# Nanobody mutations at the steroid Δ-isomerase interface

The binder covers a largely hydrophobic pocket of steroid Δ-isomerase from *Comamonas testosteroni*, together with its rim and the neighboring C-terminal segment. All structures and changes in binding described here are computed, and none is measured.

Target sequence: MNTPEHMTAVVQRYVAALNAGDLDGIVALFADDATVEDPVGSEPRSGTAAIREFYANSLKLPLAVELTQEVRAVANEAAFAFTVSFEYQGRKTVVAPIDHFRFNGAGKVVSMRALFGEKNIHAGA

Starting nanobody: EVQLVESGGGLVQPGGSLTLSCAASGFFFSIIYIAWYRQAPGKKRELVAGITTDGDTEYMDSVKGRFTISRDNAKNSVYLQMNSLRAEDTAVYYCARLDFIGSGGELELHWGQGTLVTVSS

Computed backbone of the complex, before any changes:
């Protein structure tokens, strides 16, 4: 059910949907009762409506998203390193988070947590 | 919610100096950029100085060499040292902070309430 191949494919679909601005494609990956904690330490967004609103806001900018390492997928969990690149007011920014997905028995993402801090953000110059 | 409080404004004579402070409180996301803006009566708000999370600085042309922006991460504070003040520097000065609040590229811009700087004889 949650094979490493399935979980890796879900991560790849998430990245592709972000690049394509495909809000419906992103939301479809999540369970109805899923949470998104992005970044870790922020108030988690819970449920389909909150998650849709969160990603709709994220997609207001054109993003370039790339996996930078192989996806780690084991035991109903996946973690992945990636970059998000965008331009805001003439300033190019690259952020290098690590995200974590936990999957439910139906193969949907039930928990997403994104790890990044100031050292993972490169803006300017 | 992030809140920004400016301080250090006041009345100063031409040629004088002031240090503005911007203290941040509340929950913090990852900072992209912090800047000082100013707005004189009847004018648009304009960028004065900015500093990135990597420490790169920028200044408007009219303040280069007179103003210095700096960060103190331990105090969650940003400073604007203003030297050789001129009448044209009279304005309300605002601190602004751009945060990256989601790994999918969500941004949030926060403004302080402003602090008045008056340069007058």
């Amino acid at each position: 059910m949650n094979t490493p191949e399935h979980m890796t494919a879900v991560v790849q679909r998430y990245v592709a949907a972000l690049n394509a601005g495909d809000l419906d494609g992103i939301v479809a990956l999540f369970a109805d009762d899923a949470t998104v904690e992005d970044p870790v330490g922020s108030e988690p967004r819970s449920g389909t409506a909150a998650i849709r609103e969160f990603y709709a806001n994220s997609l207001k900018l054109p993003l370039a998203v790339e996996l930078t390492q192989e996806v780690r997928a084991v035991a109903n969990e996946a973690a992945f390193a990636f970059t998000v690149s965008f331009e805001y007011q003439g300033r190019k920014t690259v952020v290098a988070p690590i995200d974590h997905f936990r999957f439910n028995g139906a193969g949907k993402v039930v928990s997403m947590r994104a790890l990044f801090g100031e050292k993972n953000i490169h803006a300017g110059a | 919610e992030v809140q920004l409080v400016e301080s250090g404004g006041g009345l100063v004579q031409p040629g004088g100096s002031l240090t503005l402070s911007c203290a941040a409180s509340g929950f913090f996301f990852s900072i992209i950029y912090i800047a000082w803006y100013r707005q004189a009566p009847g004018k648009k708000r304009e960028l004065v100085a900015g500093i990135t999370t990597d420490g790169d600085t920028e200044y408007m042309d009219s303040v280069k060499g007179r103003f210095t922006i700096s960060r103190d991460n331990a105090k969650n504070s940003v400073y604007l040292q203003m030297n050789s003040l001129r009448a044209e520097d009279t304005a309300v000065y605002y601190c602004a902070r751009l945060d990256f609040i989601g790994s999918g590229g969500e941004l949030e811009l926060h403004w302080g309430q402003g602090t008045l700087v008056t340069v007058s004889s």

Numbering is sequential along each chain and follows no antibody scheme. Initially, CDR3 occupies the pocket, where binder Ser103 hydrogen-bonds to target Asp38 and Asp99. Binder Glu58 and Arg71 form salt bridges with target Arg91 and Glu118, respectively. Each mutant is made from, and compared with, the working design, meaning the best design so far.

## The pocket and its surroundings

Mutant 1 combines G104L and L109E, and in the model it appears to enhance binding. Binder Gly104 only grazes the pocket, whereas leucine packs against target Leu18, Phe54, Tyr55, Ser58 and Val84. Binder Leu109 has no stable contact, and glutamate just reaches target Tyr88 and Gln89. Filling hydrophobic space is the likely benefit, although neither mutation is tested alone. Both enter the working design.

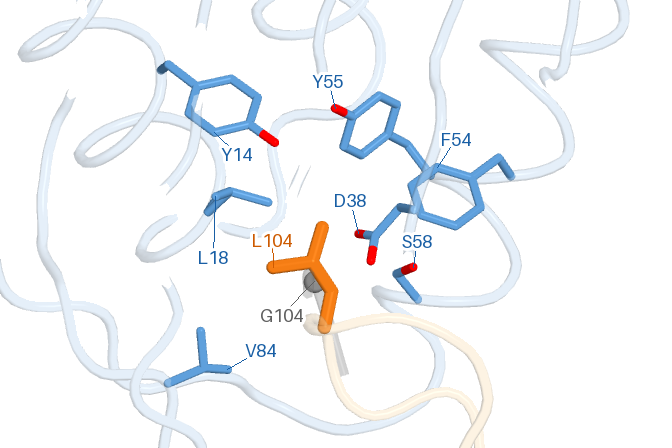
G104L is shown among target Leu18, Phe54, Tyr55 and Val84, with the old side chain gray, the new one orange and target residues blue. Only one of the repeated predictions is pictured each time, with dashes for its possible hydrogen bonds; the text follows the consensus of the predictions, so the two can differ.

Mutant 2, G105V with L107V, is predicted to bind worse and is dropped. Binder Gly105 lies at the edge of target Leu61 and Phe86, while binder Leu107 rests against both and against target Tyr88. The mutant cannot be placed reliably, so its contacts offer no explanation.

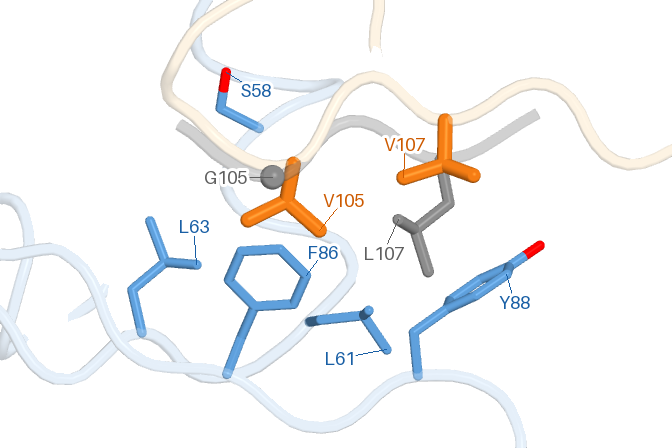
G105V and L107V are shown near target Leu61, Phe86 and Tyr88.

Mutant 3, T52S with D54E in CDR2, is predicted to be probably affinity-lowering. Binder residue 52 keeps a marginal contact with target Ala123, and the longer side chain at 54 gains packing and a hydrogen bond with target His122. Binder Phe100 loses target Ile121, but other contacts form, leaving the cause unclear. The pair is not retained.

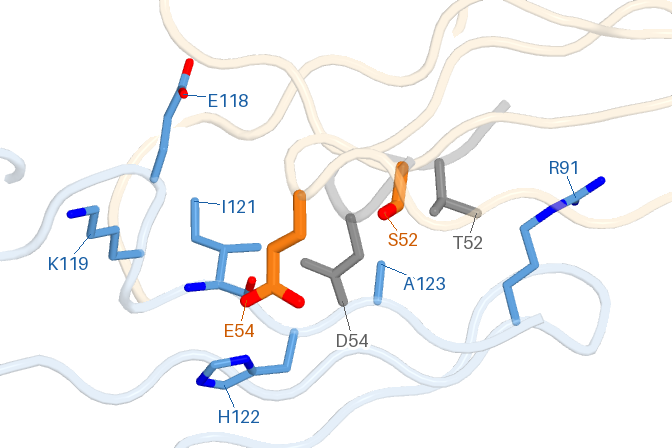
T52S and D54E are shown with target Arg91, Ile121, His122 and Ala123.

Mutant 4, G102I with L107F, looks like a weaker binder in silico. Isoleucine packs against target Asp38 and Phe54, where glycine makes little contact. Phenylalanine keeps target Phe86 and Tyr88 but gives up Leu61. Binder Ile32, Leu98 and Leu104 each lose a packing partner, suggesting that the added bulk displaces neighbors. Neither mutation is kept.

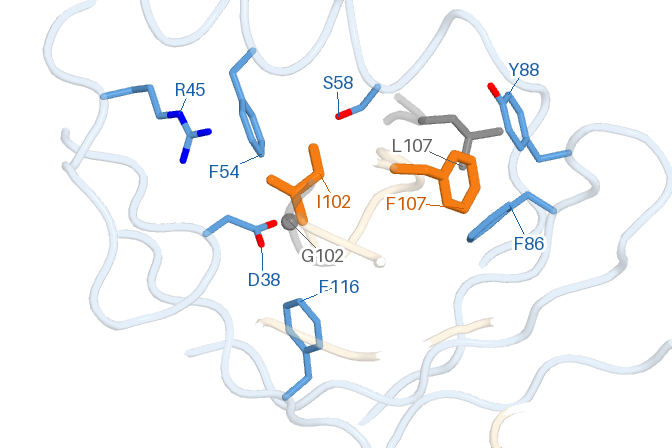
G102I and L107F are shown with target Asp38, Phe54, Phe86 and Tyr88.

In mutant 5, the effect of S103L is to reduce predicted binding sharply. The serine hydrogen-bonds to target Asp38 through both backbone and side chain, and sits against target Pro97 and Phe116. The mutant yields no dependable pose and is discarded. Leucine is larger and lacks a hydroxyl, so it plausibly both crowds the site and deprives the carboxylate of a partner.

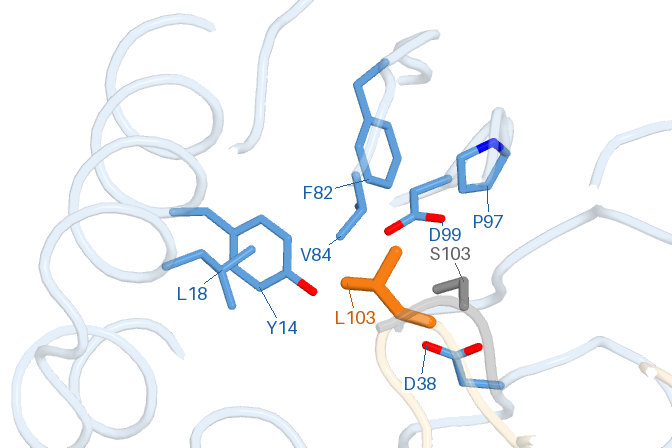
S103L is shown among target Tyr14, Asp38, Pro97 and Asp99.

For mutant 6, T53H, the computed effect is inconsequential. Threonine scarcely reaches target Glu118, whereas histidine hydrogen-bonds to the backbone of target Glu118 and Ile121 and packs against both and His122. Losses elsewhere, including the contact of binder Leu104 with target Phe54, may offset these gains. The working design is unchanged.

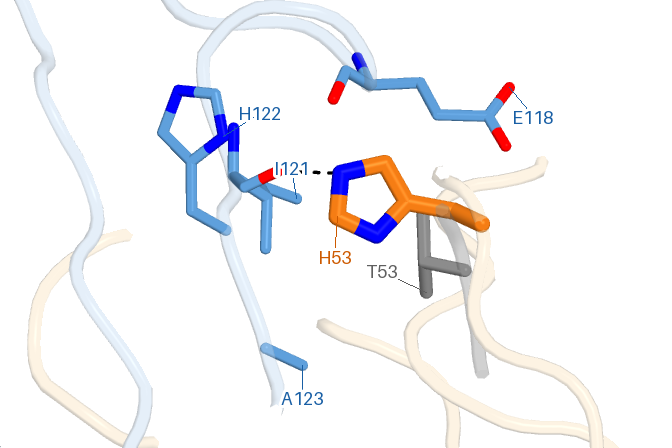
T53H is shown beside target Glu118, Ile121 and His122.

## CDR3 and the aromatic rim

Mutant 7 combines Y33K, L98T and G102Y, and in the model it appears to impair binding severely. Binder Tyr33 and Leu98 ordinarily lie against target Arg91 and Tyr88, respectively. Lysine could repel the arginine, threonine offers less hydrophobic surface, and tyrosine needs far more room than glycine. Without a trustworthy pose these remain conjectures, and all three mutations are set aside.

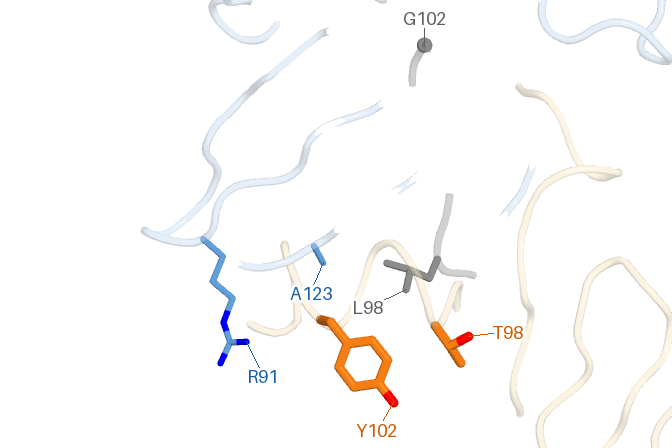
G102Y and L98T are shown with target Arg91 and Ala123, with the old binder superimposed on the new pose.

Mutant 8, carrying D54E, F100L and L107I, is predicted to bind better and becomes the working design. Binder Glu54 again packs against and hydrogen-bonds to target His122. Binder Leu100 retains target Val95, Phe116 and Ile121 but releases Phe86, while binder Ile107 retains target Phe86 and Tyr88 but releases Leu61. The gain cannot be assigned to one mutation, particularly as D54E also occurs in the probably unfavorable mutant 3.

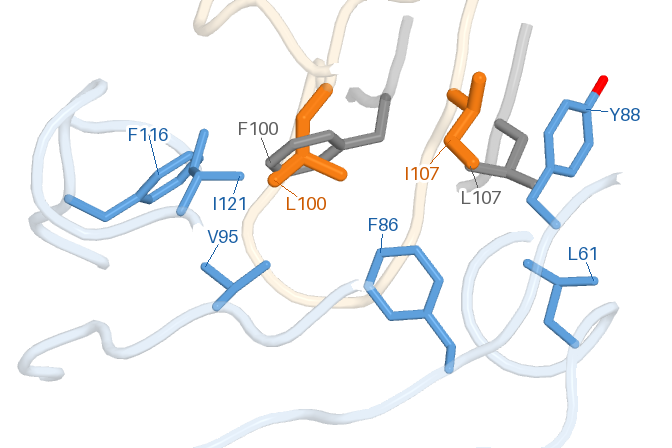
F100L and L107I are shown with target Phe86, Tyr88, Val95, Phe116 and Ile121.

Mutant 9, G102D with E109T, is classed as lowering predicted affinity. In the working design, binder Glu109 now hydrogen-bonds to target Tyr88 and Gln89, and the shorter threonine holds neither. The new aspartate presses against target Asp38 and Phe54, bringing two acidic groups together. Either change could be responsible, and neither is kept.

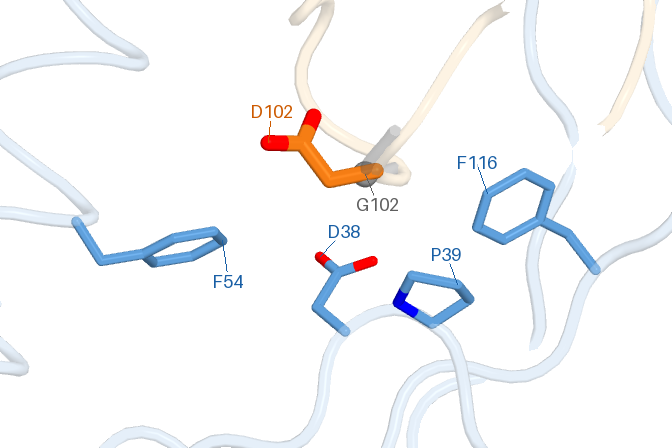
G102D is shown near target Asp38, Pro39, Phe54 and Phe116.

Mutant 10, G102N, looks neutral in silico and is not adopted. Unlike glycine, asparagine packs against target Asp38 and Phe54 and hydrogen-bonds to target Ser58. However, binder Tyr33 loses a hydrogen bond to target Arg91, and binder Leu100 loses target Phe116. The position thus accepts a modest uncharged side chain without evident benefit.

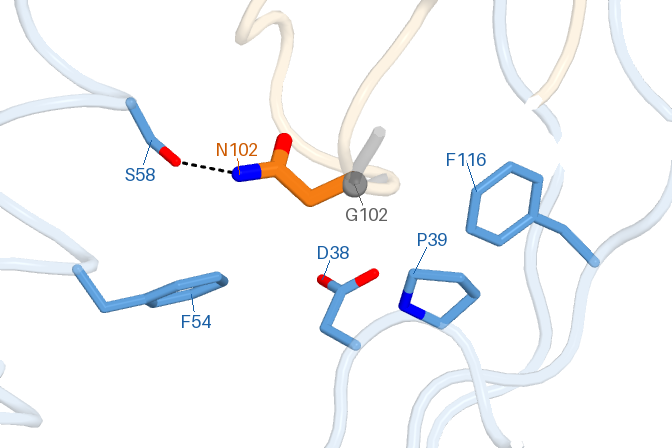
G102N is shown near target Asp38, Phe54 and Ser58.

## The C-terminal segment and the pocket edge

In mutant 11, the effect of T53N is to strengthen predicted binding, and it joins the working design. Threonine hydrogen-bonds to target Glu118 and leans on Ile121, whereas asparagine bonds to the backbone of both. Binder Glu109 also gains packing against target Tyr88. Histidine reaches the same backbone without benefit in mutant 6, so the compact amide may succeed by sparing other contacts, although the two backgrounds differ.

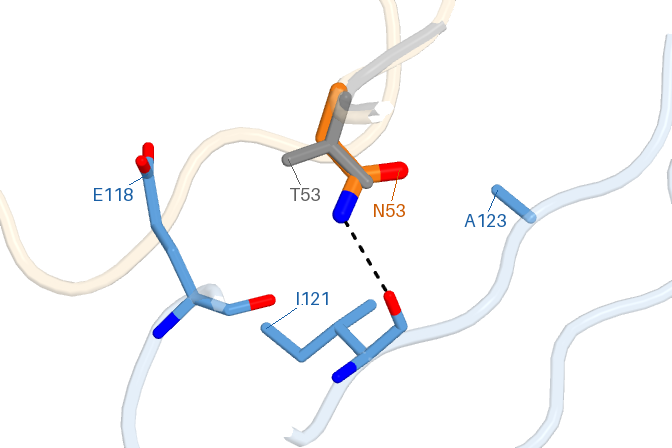
T53N is shown beside target Glu118, Ile121 and Ala123.

For mutant 12, T52N with E58N, the computed verdict is no appreciable change. Binder Thr52 packs against target Ala123, and asparagine adds a hydrogen bond to that residue's backbone while extending to target Gly124 and Ala125. Binder residue 58, however, forfeits its salt bridge with target Arg91. The effects may cancel, and the pair is not retained.

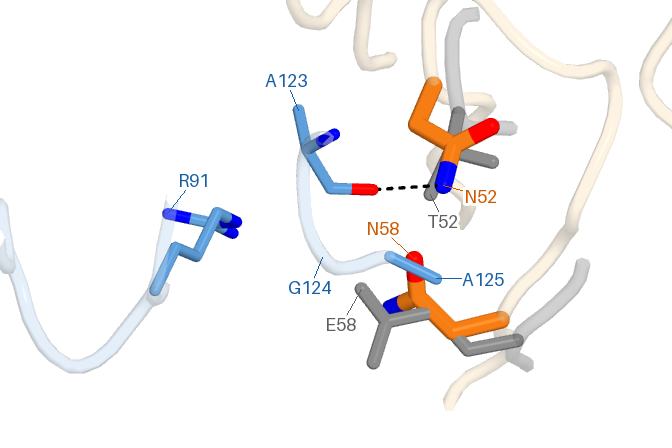
T52N and E58N are shown with target Arg91, Ala123, Gly124 and Ala125.

Mutant 13 carries G105A, which appears to leave modeled binding unaffected. The methyl group turns glancing contacts with target Leu61 and Phe86 into packing. Meanwhile, binder Leu100 trades target Val95 and Phe116 for Phe86, and binder Leu104 loses target Leu18, suggesting that packing is merely redistributed. Glycine stays.

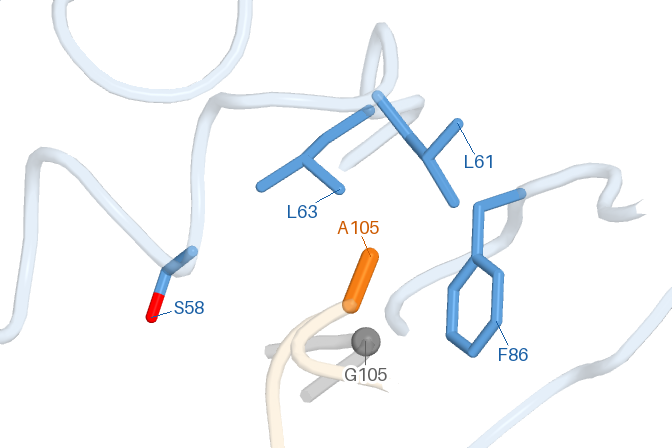
G105A is shown near target Leu61, Leu63 and Phe86.

Mutant 14, T52S, brings neither gain nor loss in predicted binding and is not adopted. Serine exchanges threonine's packing against target Ala123 for a hydrogen bond to its backbone and contact with target Gly124. Neighboring binder residues also gain hydrogen bonds, but binder Leu100 and Leu104 shed hydrophobic contacts, which may balance them.

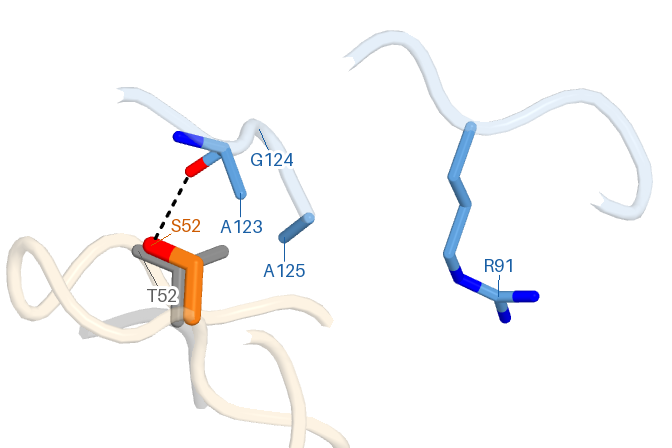
T52S is shown beside target Ala123, Gly124 and Ala125.

## The complete interface

The best design overall is mutant 11, which carries T53N, D54E, F100L, G104L, L107I and L109E. It is predicted to bind far better than the starting nanobody, with moderate confidence in the modeled interface.

Final nanobody: EVQLVESGGGLVQPGGSLTLSCAASGFFFSIIYIAWYRQAPGKKRELVAGITNEGDTEYMDSVKGRFTISRDNAKNSVYLQMNSLRAEDTAVYYCARLDLIGSLGEIEEHWGQGTLVTVSS

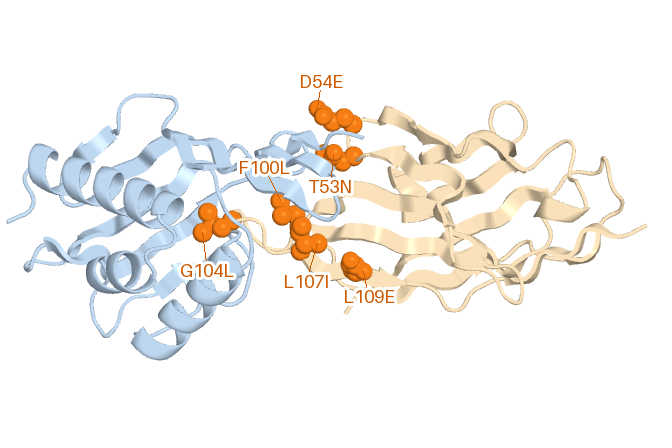
The final complex is shown with the target pale blue, the binder pale orange and side chains that differ from the start as orange spheres.

The predictions favor a CDR3 that pairs a small hydrogen-bonding residue, Ser103, with target Asp38 and surrounds it with aliphatic side chains at binder positions 98, 100, 104 and 107. At the periphery they favor polar binder residues: Asn53 against the target backbone, Glu54 at target His122, and Glu109 at target Tyr88 and Gln89. Binder Tyr33 and both salt bridges persist. Of these preferences, only Ser103 and Asn53 rest on single mutations.

The predictions disfavor leucine at binder position 103 and, less directly, combinations that put bulk or negative charge at 102, or valine or phenylalanine at 107. Added contacts at 52, 102 or 105 bring no expected advantage when existing hydrophobic packing is lost alongside them.